The target is a HEAT repeat-containing protein from Streptomyces, possibly a single domain of it.

Target sequence: MSSFFDRSRNLTVIRDVDVACTQLEQALADADPTLVPGLQHALDLLRNLPSSEEDLTTEWARGVLAAAGVDPKHEVRATKALRDAKPELSLAAAVEIAKKVAR

Starting nanobody, numbered sequentially along the chain: QVQLQESGGGVVGPGGSLRLACAFSGRTFGLLAMAWFRQTPGEERDFVAAIHRLFGSTSYGDFVEGRFTITRDNAKNTVNLQMNFLKPEDTADYYCAAILPVSGGRAYYYWGQGTQVTVSS

Structure prediction before any mutation:
């Protein structure tokens, strides 16, 4: 899924869940038939987890602001902290991320 | 629980270097960041540096001014702080912290015991 950010200046999001799903899919391709039902069940459970690129970005931002001791509601300081942590973020992107964390 | 143990503190002259290490173990799932803070007596802890779990990003306090570098060594389960061009003002107790999310968008901090850095004139 592409984001509204400039691709050359945006965060690339790879979730741990996506990596785990890829590994399970590979394991399914070569699995002993007796293991297939269990591997498929695990894959189904992972695919049903609630998650999104937006959730990961917000989680990252909470960590940045918490470490810096910045109140997310202080938009100017929050935006600066986010851009300091990831300089390739555009100003517009950092403002939008800060607003989401403040909610 | 997360277990944190700092090491590498000591006494150096102005302009000197030190490398702090924080060995961590225990539950690290859901960790937002590993960080370093410092404190002088009678003052609040100051943010020094953080290495975030996501996107390979790092943050530094303004006073660092490019002199310190935080890194993580996953093979050794350590987070390190390379401190260069030390000034007397950097004299403090340095604490490693693990930052975890809690409900309501807040964060919880696990703290180490601290390691003293003294920059003597």
């Amino acid at each position: 899924m592409s984001s509204f950010f400039d691709r050359s200046r945006n965060l690339t999001v790879i979730r741990d869940v996506d990596v785990a799903c890829t590994q399970l899919e590979q394991a399914l391709a070569d699995a002993d038939p007796t293991l297939v039902p269990g591997l498929q069940h695990a894959l189904d459970l992972l695919r049903n987890l609630p998650s999104s690129e937006e959730d990961l970005t917000t989680e990252w931002a909470r960590g940045v602001l918490a470490a810096a001791g910045v109140d997310p509601k202080h938009e100017v300081r929050a935006t600066k902290a986010l851009r300091d942590a990831k300089p390739e973020l555009s100003l517009a992107a950092a403002v939008e991320i800060a607003k989401k964390v403040a909610r | 629980q997360v277990q944190l143990q700092e090491s590498g503190g000591g006494v150096v002259g102005p302009g000197g270097s030190l490398r702090l290490a924080c060995a961590f173990s225990g539950r690290t799932f859901g960790l937002l960041a590993m960080a370093w803070f410092r404190q002088t007596p009678g003052e609040e802890r100051d943010f020094v540096a953080a290495i975030h779990r996501l996107f390979g990003s790092t943050s530094y306090g303004d006073f660092v001014e490019g002199r310190f570098t935080i890194t993580r060594d996953n093979a050794k389960n350590t987070v390190n702080l390379q401190m260069n061009f030390l000034k007397p003002e950097d004299t403090a107790d340095y604490y490693c912290a693990a930052i975890l999310p809690v409900s309501g968008g807040r964060a919880y901090y696990y703290w180490g015991q601290g390691t003293q850095v003294t920059v003597s004139s």

All structures and effects on binding described here were inferred by computation, and none was measured.

The first variant changed the nanobody's Leu32 to Arg and His52 to Leu. Leu32, in CDR1, had rested against the target's Glu59, Arg62 and Gly63, and His52, in CDR2, against its Val64. The pair came out far behind the starting design in the prediction, with no reliable binding pose. A long, positive side chain may have been unwelcome beside Arg62, though either mutation could have been responsible.

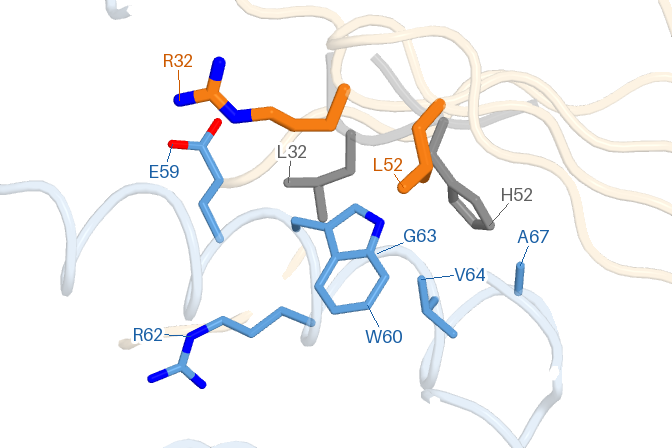
Leu32 to Arg and His52 to Leu, overlaid on the earlier pose near target Glu59, Arg62 and Val64, with old side chains gray, new ones orange and target residues blue. These views use one predicted model apiece and draw its polar contacts as dashes; some don't hold up in repeat predictions, and the text doesn't count them.

Next came Phe55 to Tyr in CDR2. The phenylalanine had touched the target's Leu11, Val13, Thr57 and Trp60, with a backbone hydrogen bond to Lys86. In the prediction this variant fell far behind, and it could not be placed with confidence. Tyrosine adds only a hydroxyl, so these largely greasy surroundings probably lacked room or a partner for it.

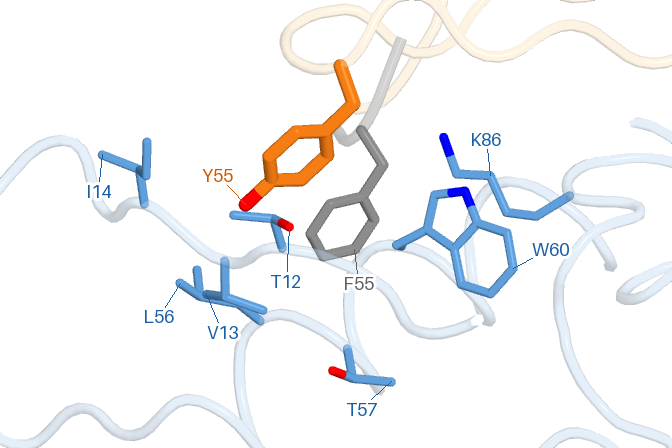
Phe55 to Tyr, superimposed on the earlier pose beside target Val13, Thr57, Trp60 and Lys86.

In CDR3, Pro101 to Ser replaced a residue with no lasting target contact. The variant came out ahead in the prediction and became the best design so far. Ser101 just grazed the target's Arg62, while the nanobody's Phe55 lost touch with target Thr57. Those contacts hardly explain a gain, but removing proline's backbone constraint may have let the loop settle better.

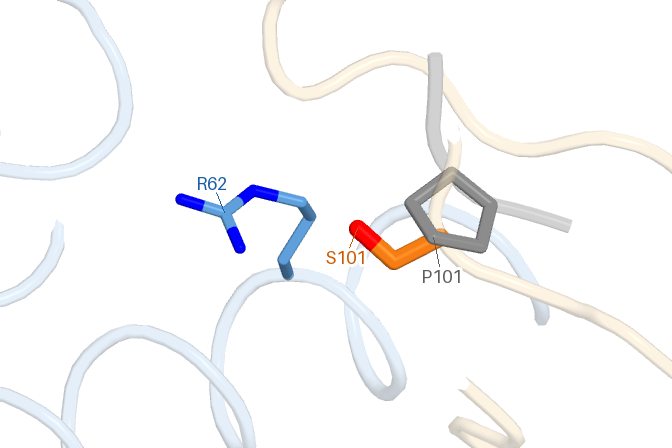
Pro101 to Ser, with target Arg62.

Arg53 to His, Leu54 to Phe and Gly105 to Glu were then tried together. In CDR2, Arg53 had formed a salt bridge with the target's Glu59, and Leu54 had lain against Leu56, Glu59 and Trp60. In CDR3, the backbone of Gly105 had hydrogen-bonded to target Arg62. The prediction put this variant behind, without a dependable pose. Losing the charge pair or the glycine's flexibility might account for that, but the effects could not be separated.

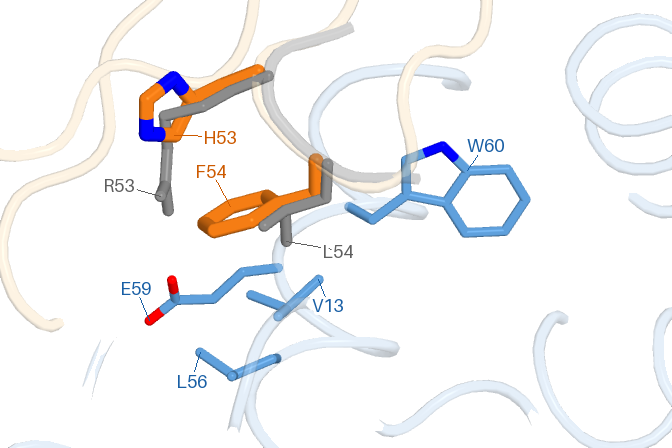
Leu54 to Phe and Arg53 to His, near target Leu56, Glu59 and Trp60.

The following variant combined His52 to Tyr with Ala107 to Thr. His52 had contacted the target's Val64, and Ala107, in CDR3, had only brushed its Ala66. It finished about level in the prediction and was not kept. Tyr52 spread across target Trp60, Gly63, Val64 and Ala67, and Thr107 met Arg62 and Ala66. The nanobody's Phe55 regained target Thr57, but its framework residue Phe47 lost Ala68. The broader contact brought no net benefit, perhaps because fitting the larger ring shifted other parts of the interface.

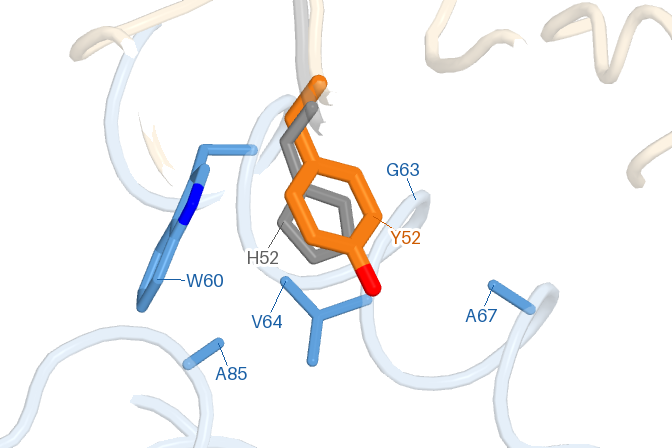
His52 to Tyr, among target Trp60, Gly63, Val64 and Ala67.

Another variant carried Leu54 to Tyr, Ser57 to Arg and Tyr109 to Asn. Leu54 had sat against the target's Leu56, Glu59 and Trp60, Ser57 in CDR2 had hydrogen-bonded to Trp60, and Tyr109 in CDR3 had hydrogen-bonded to the backbone of Ala66. This combination landed far behind in the prediction, and its placement was uncertain. Arginine may have been too bulky for the serine's spot, or asparagine too short to stand in for tyrosine, though no mutation was isolated.

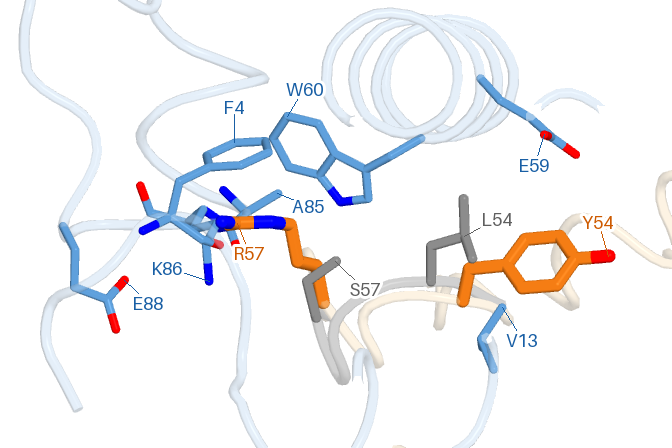
Leu54 to Tyr and Ser57 to Arg, set on the earlier pose near target Glu59, Trp60, Ala85 and Lys86.

His52 to Ser, on its own, shortened the side chain that had touched the target's Val64. It trailed far behind in the prediction, with no trustworthy pose. Serine probably left a gap that the histidine ring had filled, and the loss of the ring as well as the tolerance of tyrosine suggested that a flat side chain suited this spot.

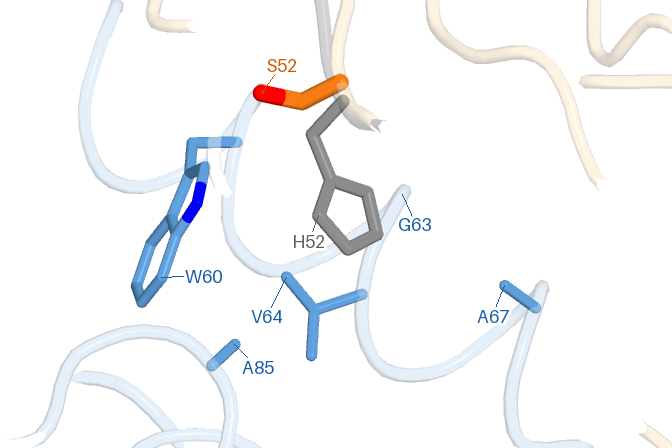
His52 to Ser, overlaid on the earlier pose by target Trp60, Gly63 and Val64.

Phe55 to Met, Gly56 to Thr and Ile99 to Arg came as a set. In the best design so far, Phe55 lay among the target's Phe4, Phe5, Leu56 and Trp60, its neighbor Gly56 had no regular contact, and Ile99 in CDR3 leaned on target Ala67. The prediction left this variant far behind and gave it no clear position. Any of the mutations could have hurt, since they removed a ring from an aromatic cluster, restricted a flexible backbone and put a charge against a methyl group.

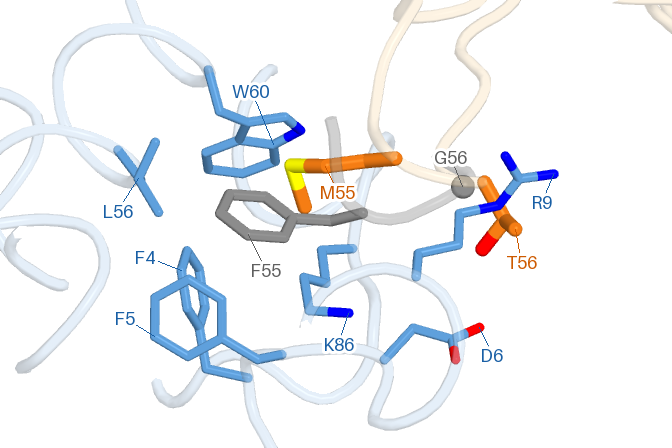
Phe55 to Met and Gly56 to Thr, superimposed on the earlier pose near target Phe4, Phe5, Leu56 and Trp60.

The next mutations were Phe29 to Ser, Leu54 to Tyr and Tyr109 to Phe. Phe29, in CDR1, had made no consistent target contact, Leu54 had touched Leu56, Glu59 and Trp60, and Tyr109 had hydrogen-bonded to the backbone of Ala66. Together they moved ahead in the prediction, and all were carried forward. Tyr54 kept the leucine's partners and added a hydrogen bond to target Glu59. Phe109 lay against Ala66, Ser29 stayed out of contact, and the nanobody's His52 now also reached target Trp60.

A ring with a polar tip plausibly suited a site that mixes greasy and acidic residues, although the credit belongs to the set. The result also suggested that Tyr54 was not the main problem when it accompanied Arg57 and Asn109.

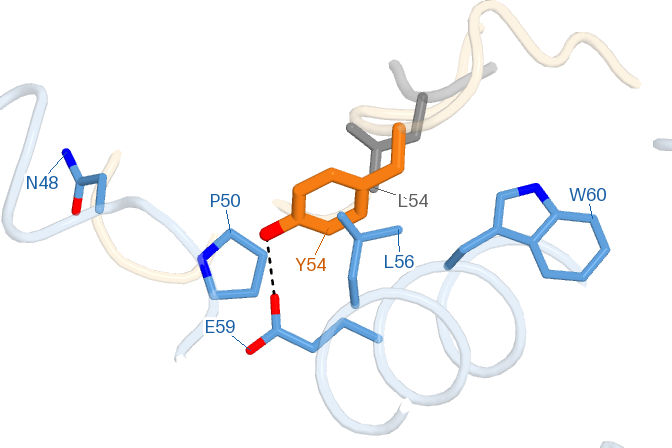
Leu54 to Tyr, alongside target Leu56, Glu59 and Trp60.

His52 to Tyr was then tried alone, with the histidine now touching the target's Trp60 and Val64. The variant came out far behind in the prediction and had no credible pose. The same mutation had been tolerated alongside Thr107 in a design that still had Leu54. Perhaps Tyr54 left less room around target Trp60 for another large ring, but the designs differed in other ways too.

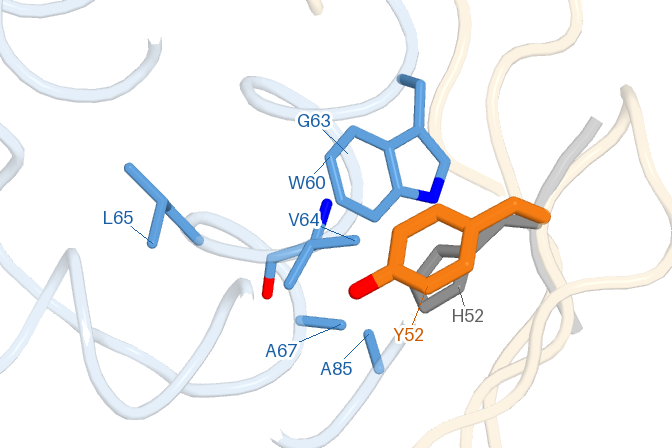
His52 to Tyr, set on the earlier pose next to target Trp60, Gly63, Val64 and Ala67.

Ile99 to Val trimmed a single carbon from the residue that had leaned on the target's Ala67. The prediction placed it far behind, with no settled pose. Alanine barely projects from a helix, so the nanobody probably needed isoleucine's full reach to close the gap.

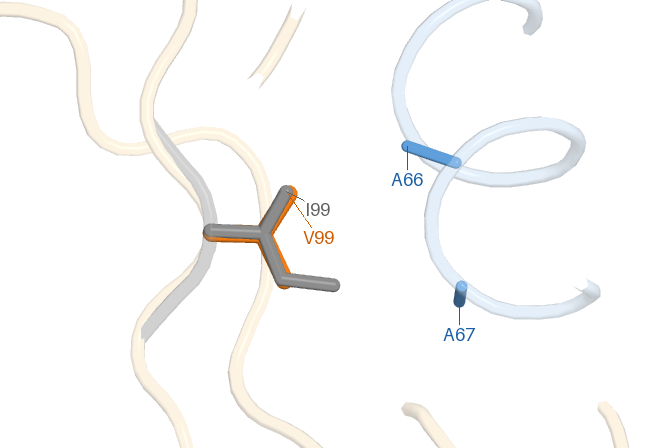
Ile99 to Val, overlaid on the earlier pose by target Ala66 and Ala67.

Ala107 to Thr was next paired with Tyr108 to Arg, also in CDR3. Ala107 had skimmed the target's Ala66, while Tyr108 had no persistent contact. This variant pulled ahead in the prediction and became the best design so far. Thr107 fitted against target Arg62 and Ala66, and the nanobody's Ser101 gained a hydrogen bond to Glu59. Arg108 made no steady contact. Threonine's extra bulk may have seated the loop better, but its earlier pairing with Tyr52 had brought no gain, and an indirect contribution from Arg108 remained possible.

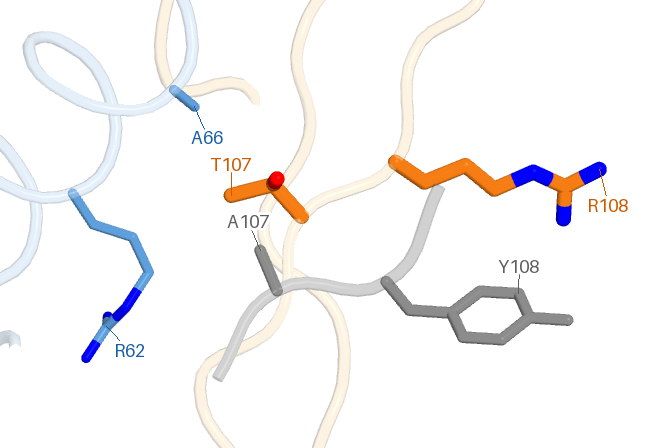
Ala107 to Thr and Tyr108 to Arg, with target Arg62 and Ala66.

Ser103 to Pro altered a CDR3 residue that had no regular contact with the target. The prediction showed little difference, so the serine stayed. Proline did not engage the target either, and the loop apparently tolerated the added stiffness.

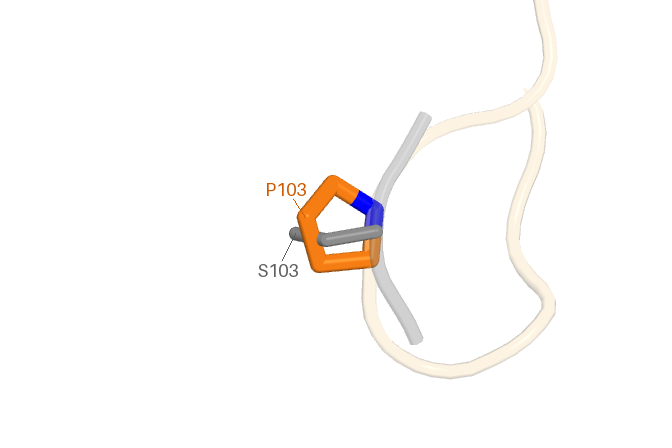
Ser103 to Pro, with no target residue near enough to show.

Leu100 to Thr changed another CDR3 residue without a lasting target contact. The variant ran about even in the prediction and was set aside. Thr100 also stayed off the target, which probably explains why this position was more forgiving than neighboring Ile99.

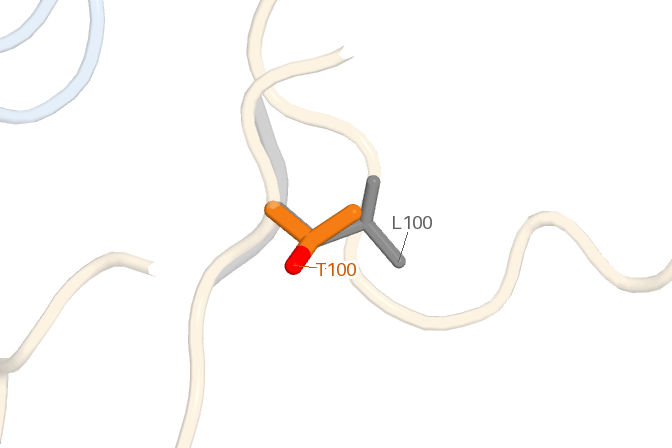
Leu100 to Thr, with no target residue within drawing range.

A further variant joined Phe55 to Ile, Ile99 to Val and Ser101 to Tyr. Phe55 had nestled among the target's Phe4, Leu56, Thr57 and Trp60, Ile99 had touched Ala67, and Ser101 had hydrogen-bonded to Glu59. It ended far behind in the prediction, and no convincing pose emerged. Val99 had already been very costly alone, so the result said little about the other mutations.

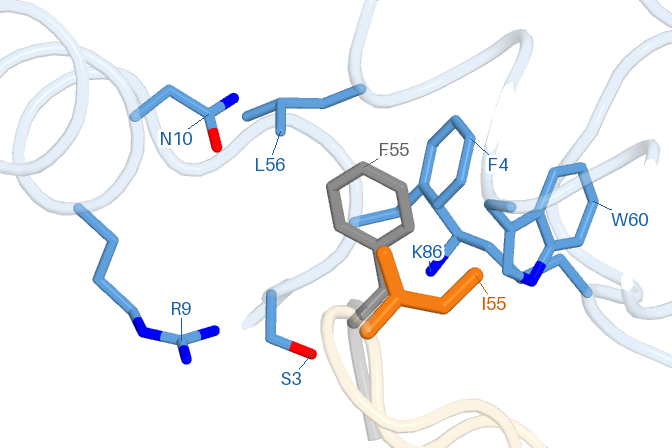
Phe55 to Ile, superimposed on the earlier pose near target Phe4, Leu56 and Trp60.

Gly30 to Asn, in CDR1, added a side chain where there had been no stable target contact. The variant was roughly tied in the prediction and was not adopted. Asn30 likewise stayed clear of the target, presumably leaving the interface undisturbed.

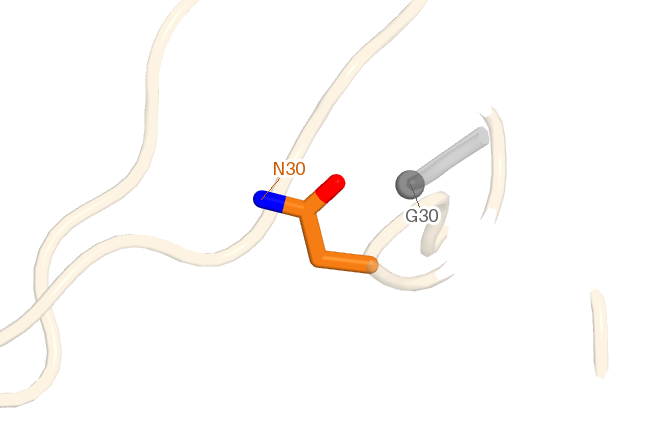
Gly30 to Asn, with no target residue close enough to appear.

The best design overall carried Phe29 to Ser, Leu54 to Tyr, Pro101 to Ser, Ala107 to Thr, Tyr108 to Arg and Tyr109 to Phe. It came out far ahead of the start in the prediction, with moderate confidence in its modelled interface.

Final sequence: QVQLQESGGGVVGPGGSLRLACAFSGRTSGLLAMAWFRQTPGEERDFVAAIHRYFGSTSYGDFVEGRFTITRDNAKNTVNLQMNFLKPEDTADYYCAAILSVSGGRTRFYWGQGTQVTVSS

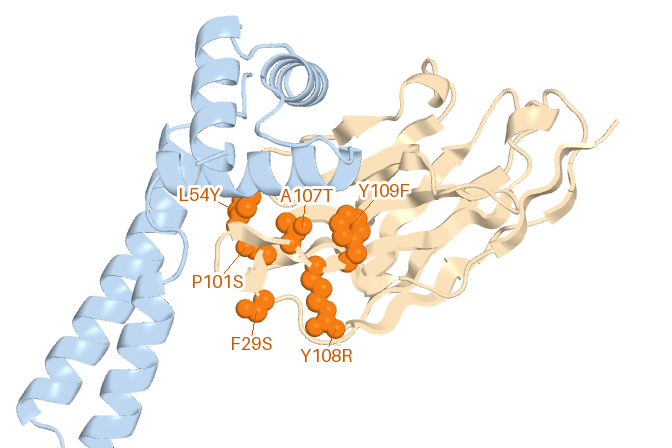
The whole final complex, with the target pale blue, the nanobody pale orange and side chains that differ from the start as orange spheres.

The predictions favored a binder that closely covered the target's helical stretch from Leu56 to Ala68. Around target Trp60, that meant a plain aromatic ring at binder position 55, a modest ring such as histidine at 52, tyrosine at 54 and a small hydrogen-bonding serine at 57. The target's Gly63, Ala66, Ala67 and Ala68 were met by hydrophobic side chains with enough reach: the nanobody's Leu32, Ile99 and Phe109, and its framework residues Phe37 and Phe47.

The target's charged residues took polar partners. Glu59 hydrogen-bonded to the nanobody's Ser101, while Arg62 met the backbone of Gly105 and the side chain of Thr107. The nanobody's Asp62 formed a salt bridge with target Lys80, despite lying near the like-charged Asp84. The starting salt bridge from binder Arg53 and the hydrogen bond from Tyr54, both to Glu59, did not feature in the final model.

The predictions most clearly disfavored shrinking binder positions 52 or 99, adding a hydroxyl at 55, and enlarging 52 in the design that had gained Tyr54. Arginine at 32, 57 or 99 also looked risky, though it was only tried alongside other mutations. Positions 30, 100 and 103 accepted the substitutions tried, with no predicted gain in binding.